Side-chain changes in a minibinder against TsaE

The target was the tRNA threonylcarbamoyladenosine biosynthesis protein TsaE from Actinomycetota.

Target sequence: MAATMHTKGFSATMGCGRALAPLLAAGDVLLLSGDLGAGKTQLTKGIAEGLGVVEPITSPTFNILLVHEGRIPLYHFDLYRLDHAAQLEDLDYWATIEADGVAVVEWGDRFAEARPLDGIAVTLTIEGDDERCISLEPLGERGRELAEAWALACRGLEGVG

Starting binder, 63 residues: SLVARVRALYEQVAGTPLWERFHQVLNLYYERGKWHAKNGTDEQRRKLSDRIDITAAKIKAAQ

All structures and effects described here came from comparing computed models of the complex, and none was measured.

Judged against the starting design, alanine in place of Val6 conferred improved predicted binding. Neither side chain, in the binder's first helix, made a lasting contact with the target, so the contacts did not explain the gain. This variant became the working design.

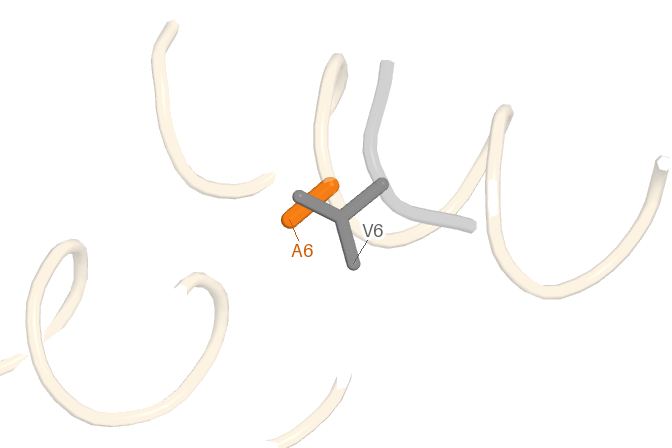
Alanine in place of Val6, with no target residue near enough to draw; close-ups show old side chains in gray, new ones in orange and target residues in blue. Each close-up shows one of several predicted models, with close polar atoms joined by dashes; the description keeps to bonds found in a majority of the models.

With glutamine in place of Glu31 and tyrosine in place of Lys58, predicted binding went down sharply. Glu31, in the binder's second helix, had rested against the target's Val67, while Lys58, in the third, had formed a salt bridge with the target's Glu89. The variant could not be placed reliably on the target, and the two effects could not be separated.

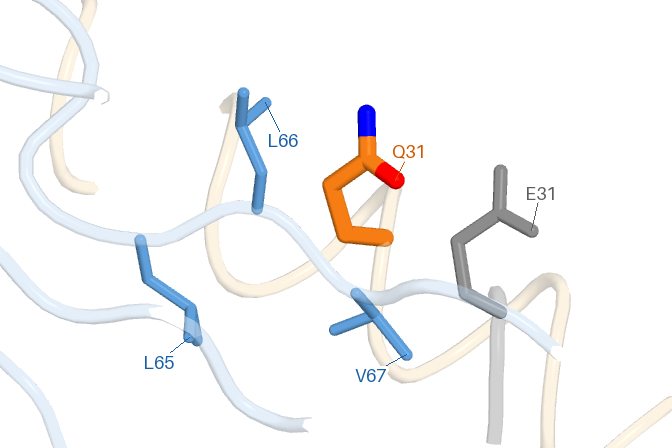
Glutamine in place of Glu31, with the target's Leu65, Leu66 and Val67.

The binder was next modified with arginine in place of Val25 and valine in place of His36, and its predicted affinity fell steeply. Both positions lay in the second helix, where Val25 had nestled against the target's Leu91 and Asp92 and His36 had hydrogen-bonded to its Asp100. No dependable bound structure emerged to show which change mattered.

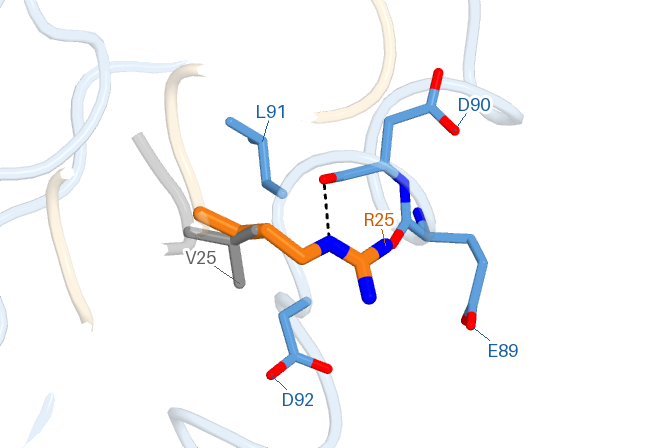
Arginine in place of Val25, with the target's Glu89, Asp90, Leu91 and Asp92.

Carrying only arginine in place of Val25, the binder was predicted to bind far worse than the working design. Its position on the target was again uncertain, so this change was enough to account for the preceding loss. Although the target offered acidic residues nearby, a long, charged side chain probably could not fit where compact valine met Leu91.

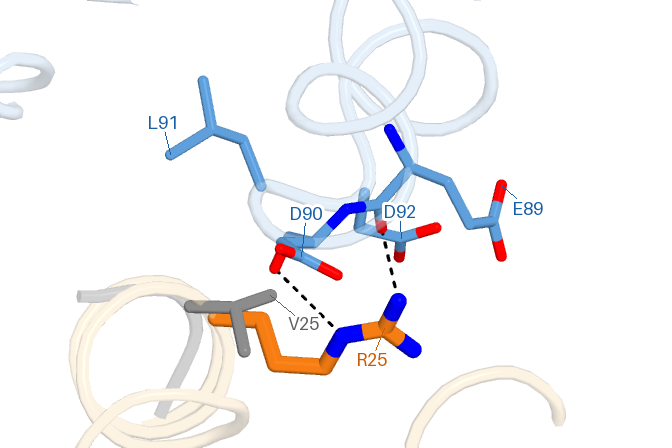
Arginine in place of Val25 as a single change, with target residues Glu89 through Asp92.

Modelled binding with valine in place of Arg21 was worse than that of the working design. From the second helix, arginine had lain against the target's Asp90 and formed a salt bridge with it. Valine, short and uncharged, only grazed that residue, which suggested that the position needed reach and positive charge.

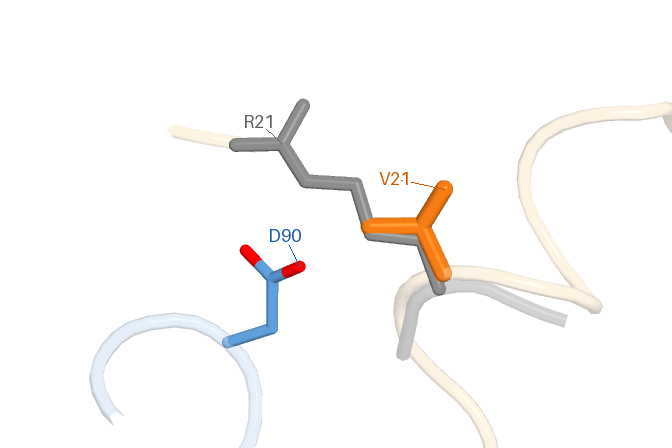
Valine in place of Arg21, with the target's Asp90.

All told, the variant with glutamate in place of Arg32 and aspartate in place of Lys58 was expected to bind much more weakly. Arg32, in the second helix, had leaned on and hydrogen-bonded to the target's Tyr75 and formed a salt bridge with its Asp100, while Lys58 had paired with its Glu89. The new complex was too uncertain to interpret, but both reversals would have set acid against acid, a likely source of repulsion.

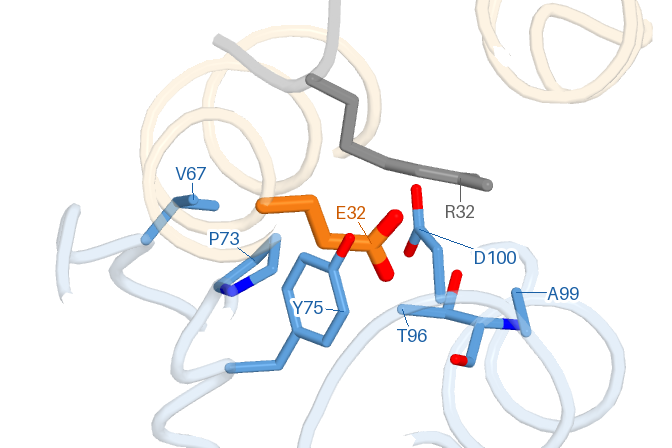
Glutamate in place of Arg32, overlaid on the earlier design's pose, with the target's Val67, Pro73, Tyr75, Thr96, Ala99 and Asp100.

Judged against the working design, methionine in place of Leu28 together with tyrosine in place of His36 conferred improved predicted binding. In the middle of the second helix, methionine kept leucine's contacts with the target's Leu65, Tyr75 and Thr96 and also reached Val67. Tyrosine preserved the hydrogen bond to the target's Asp100. Elsewhere, the binder's Lys58 gained a hydrogen bond to the backbone of Glu89, while some contacts lapsed, including a salt bridge from its Lys38 to the target's Glu69. Neither change could be credited separately, and both entered the working design.

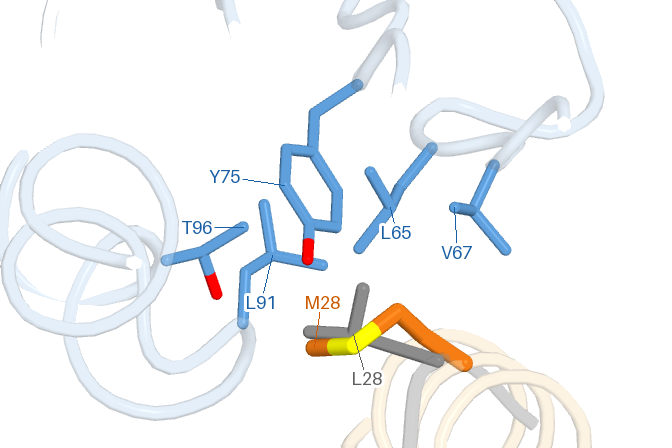
Methionine in place of Leu28, with the target's Leu65, Val67, Tyr75, Leu91 and Thr96.

With aspartate in place of Phe22 and arginine in place of Trp35, both in the second helix, predicted binding went down markedly. Phenylalanine had touched the target's Asp90, whereas aspartate held no contact. Arginine replaced tryptophan's contact with the target's Glu69 by salt bridges to Glu69 and Asp100, a hydrogen bond to Tyr75 and a contact with Pro73. However, the binder's Met28 left Leu65, its Arg32 and Lys58 lost hydrogen bonds, and its Glu31 came close to the like-charged Glu69. The new salt bridges apparently did not make up for the losses, though neither change was isolated.

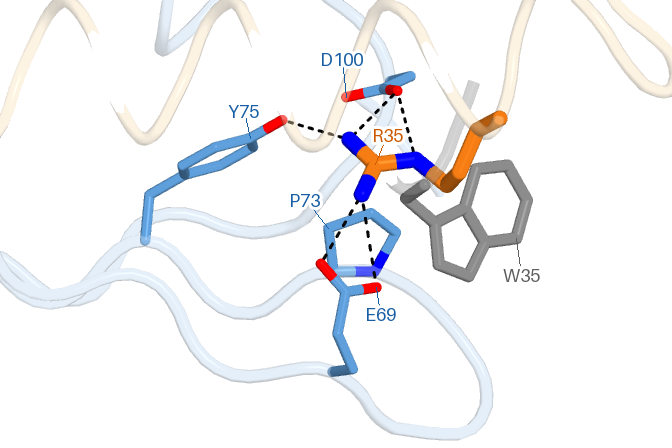
Arginine in place of Trp35, with the target's Glu69, Pro73, Tyr75 and Asp100.

The working design was then modified with arginine in place of Val25, and its predicted affinity fell steeply. No reliable complex was obtained. Having Met28 and Tyr36 in the binder evidently did not compensate for removing valine from beside the target's Leu91 and Asp92.

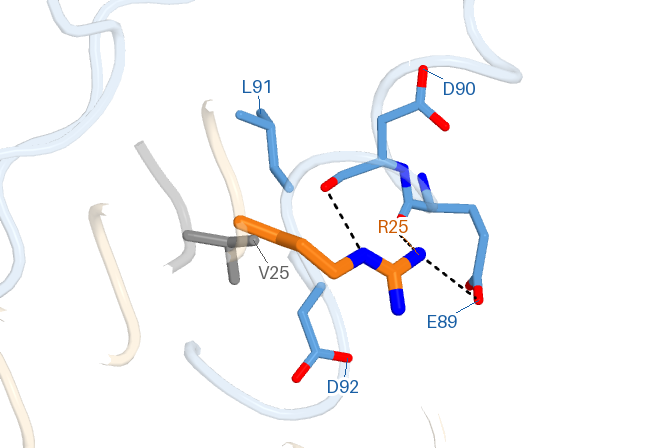
Arginine in place of Val25 in the binder bearing Met28 and Tyr36, with target residues Glu89 through Asp92.

Carrying arginine in place of Val25 and leucine in place of Met28, the binder was predicted to bind far worse than the working design. These positions lay a helical turn apart and had together covered the target's Leu91, Leu65 and Val67. The bound arrangement was unresolved, and since arginine alone had done as much, little could be learned about leucine.

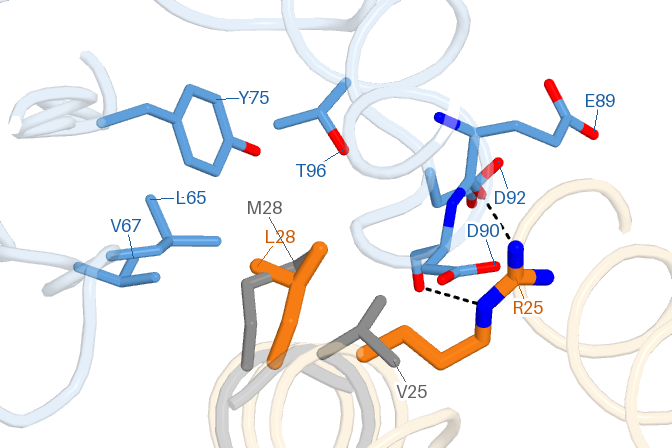
Leucine in place of Met28 and arginine in place of Val25, with the target's Leu65, Val67, Tyr75, Glu89, Asp90, Asp92 and Thr96.

Modelled binding with only leucine in place of Met28 was worse than that of the working design. Leucine met the same target residues, Leu65, Val67, Tyr75 and Thr96, and the binder's Lys38 even regained its salt bridge, so the contacts did not explain the decline. Unbranched, flexible methionine may simply have fitted this largely nonpolar surface more closely. The comparison suggested that it had contributed to the earlier paired gain.

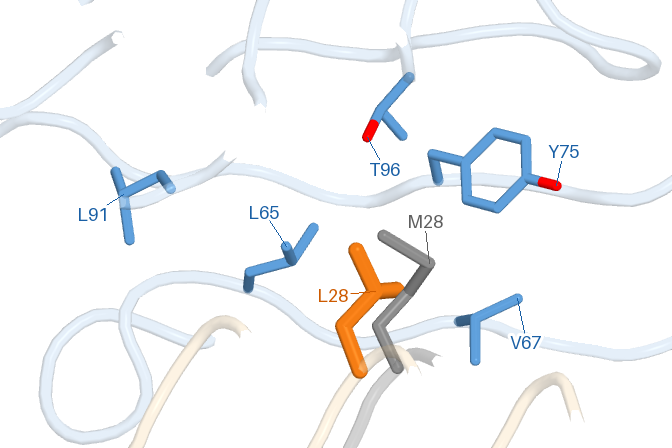
Leucine in place of Met28, with the target's Leu65, Val67, Tyr75, Leu91 and Thr96.

All told, the variant with valine in place of Tyr36 was expected to bind more strongly. Valine gave up the hydrogen bond to the target's Asp100 and found no other partner. The binder's Arg32 shifted to lie against the target's Glu69 rather than the Tyr75 ring, and its Met28 lost touch with Thr96. A smaller neighbor may have let Arg32 settle better, though the contacts offered no clear explanation. Val36 was carried into the working design.

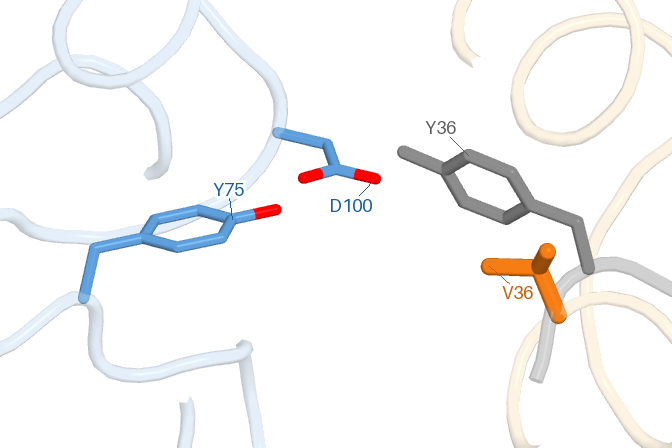
Valine in place of Tyr36, with the target's Tyr75 and Asp100.

Judged against this working design, arginine in place of Val25 conferred greatly diminished predicted binding. Valine had still been resting on the target's Leu91, and without it the binder again had no well-defined placement. The result held whether position 36 was histidine, tyrosine or valine, pointing to a local need for a compact nonpolar group.

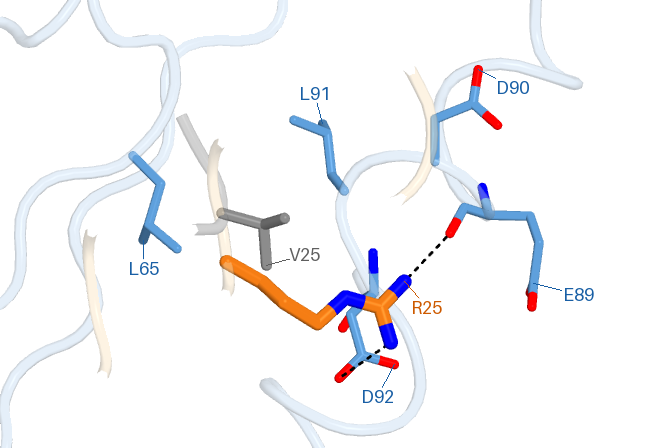
Arginine in place of Val25 in the binder bearing Val36, with the target's Leu65 and Glu89 through Asp92.

With tyrosine in place of Trp35, predicted binding stayed about where it was. Tyrosine lay against the target's Glu69 as tryptophan had, and the binder's Arg32 returned to the ring of the target's Tyr75. Either aromatic side chain seemed adequate here, and the working design kept tryptophan.

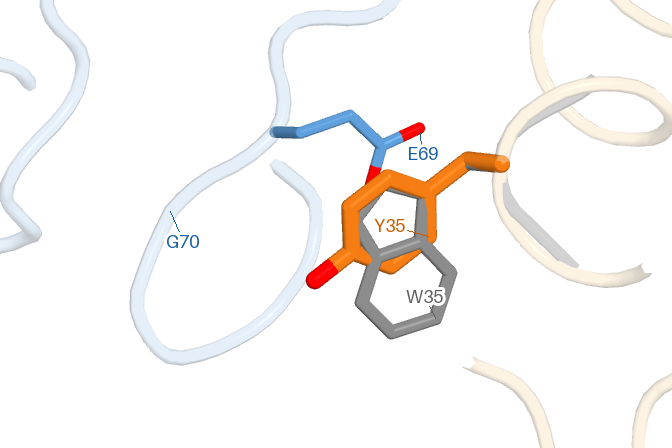
Tyrosine in place of Trp35, with the target's Glu69 and Gly70.

The binder was next modified with histidine in place of Glu31, and its predicted affinity fell. Glutamate had by now only brushed the target's Val67 and Glu69, whereas histidine sat against Val67. Some contacts appeared elsewhere, including a hydrogen bond from the binder's Gln24 to the backbone of the target's Asn63. However, the binder's Arg32 lost its salt bridge to Glu69 and its Phe22 left Asp90, which may have outweighed those gains.

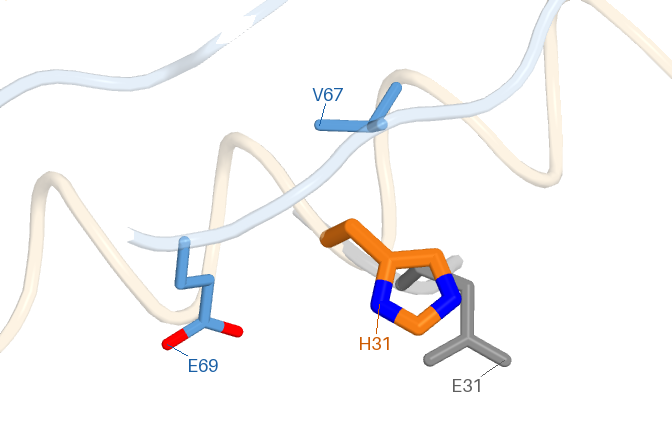
Histidine in place of Glu31, with the target's Val67 and Glu69.

Carrying asparagine in place of Gln44, the binder was predicted to bind worse than the working design. From the third helix, glutamine had hydrogen-bonded to the target's Asp100. Asparagine offered the same amide on a chain one carbon shorter and scarcely reached it, so length probably mattered. Here too, despite some new contacts, the binder's Arg32 parted from Glu69 and its Phe22 from Asp90.

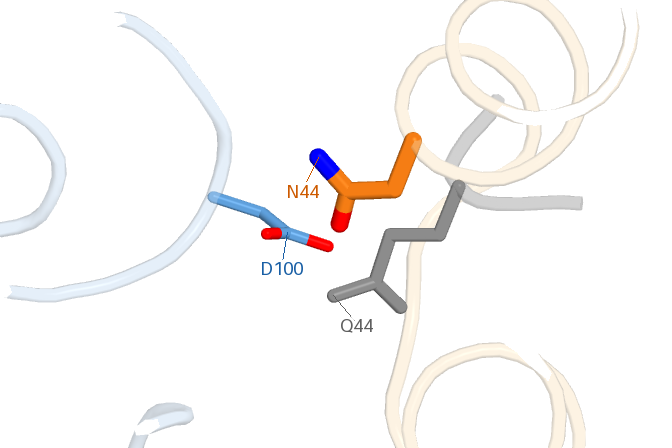
Asparagine in place of Gln44, with the target's Asp100.

Modelled binding with tyrosine in place of Lys58 was far worse than that of the working design. Lysine had lain along the target's Glu89, pairing with its carboxylate and hydrogen-bonding to its backbone. Tyrosine made only glancing contact. A flexible, positively charged side chain appeared important here, consistent with the large losses in both earlier variants that replaced this lysine.

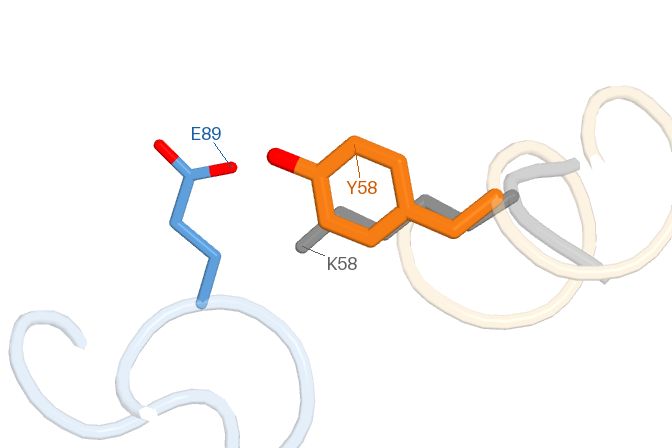
Tyrosine in place of Lys58, with the target's Glu89.

The best design overall carried Ala6, Met28 and Val36. It was predicted to bind far better than the starting design, and its interface was modelled with confidence.

Final binder: SLVARARALYEQVAGTPLWERFHQVLNMYYERGKWVAKNGTDEQRRKLSDRIDITAAKIKAAQ

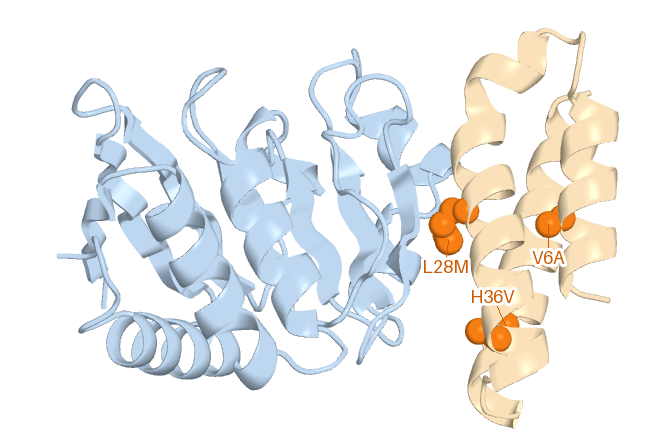
The whole final complex, with the target in pale blue, the binder in pale orange and the side chains that differ from the start as orange spheres.

Against TsaE, the predictions favored a nonpolar center bordered by positive charges and hydrogen-bond donors. At the center, binder position 25 suited compact valine against the target's Leu91, and position 28 suited methionine over leucine against Leu65, Val67 and Tyr75. Around them, the binder's Arg21 paired with Asp90, Lys58 with Glu89, and Arg32 with Glu69 and Asp100, while Gln44 had the length to reach Asp100. The binder's Tyr29 and Arg51 engaged Asp92 and its Gln24 touched Ile64, but these were never varied. Position 35 accepted either tryptophan or tyrosine, and valine was favored over tyrosine at 36 and alanine over valine at 6, although neither held a target contact.

The predictions weighed against arginine at 25, histidine at 31, a shorter amide at 44 and loss of the positive charge at 21 or 58. Acidic replacements facing the target's acidic surface also fared badly, though they were tried only alongside other changes. Added contacts did not by themselves signal a better design, particularly when existing ones were lost.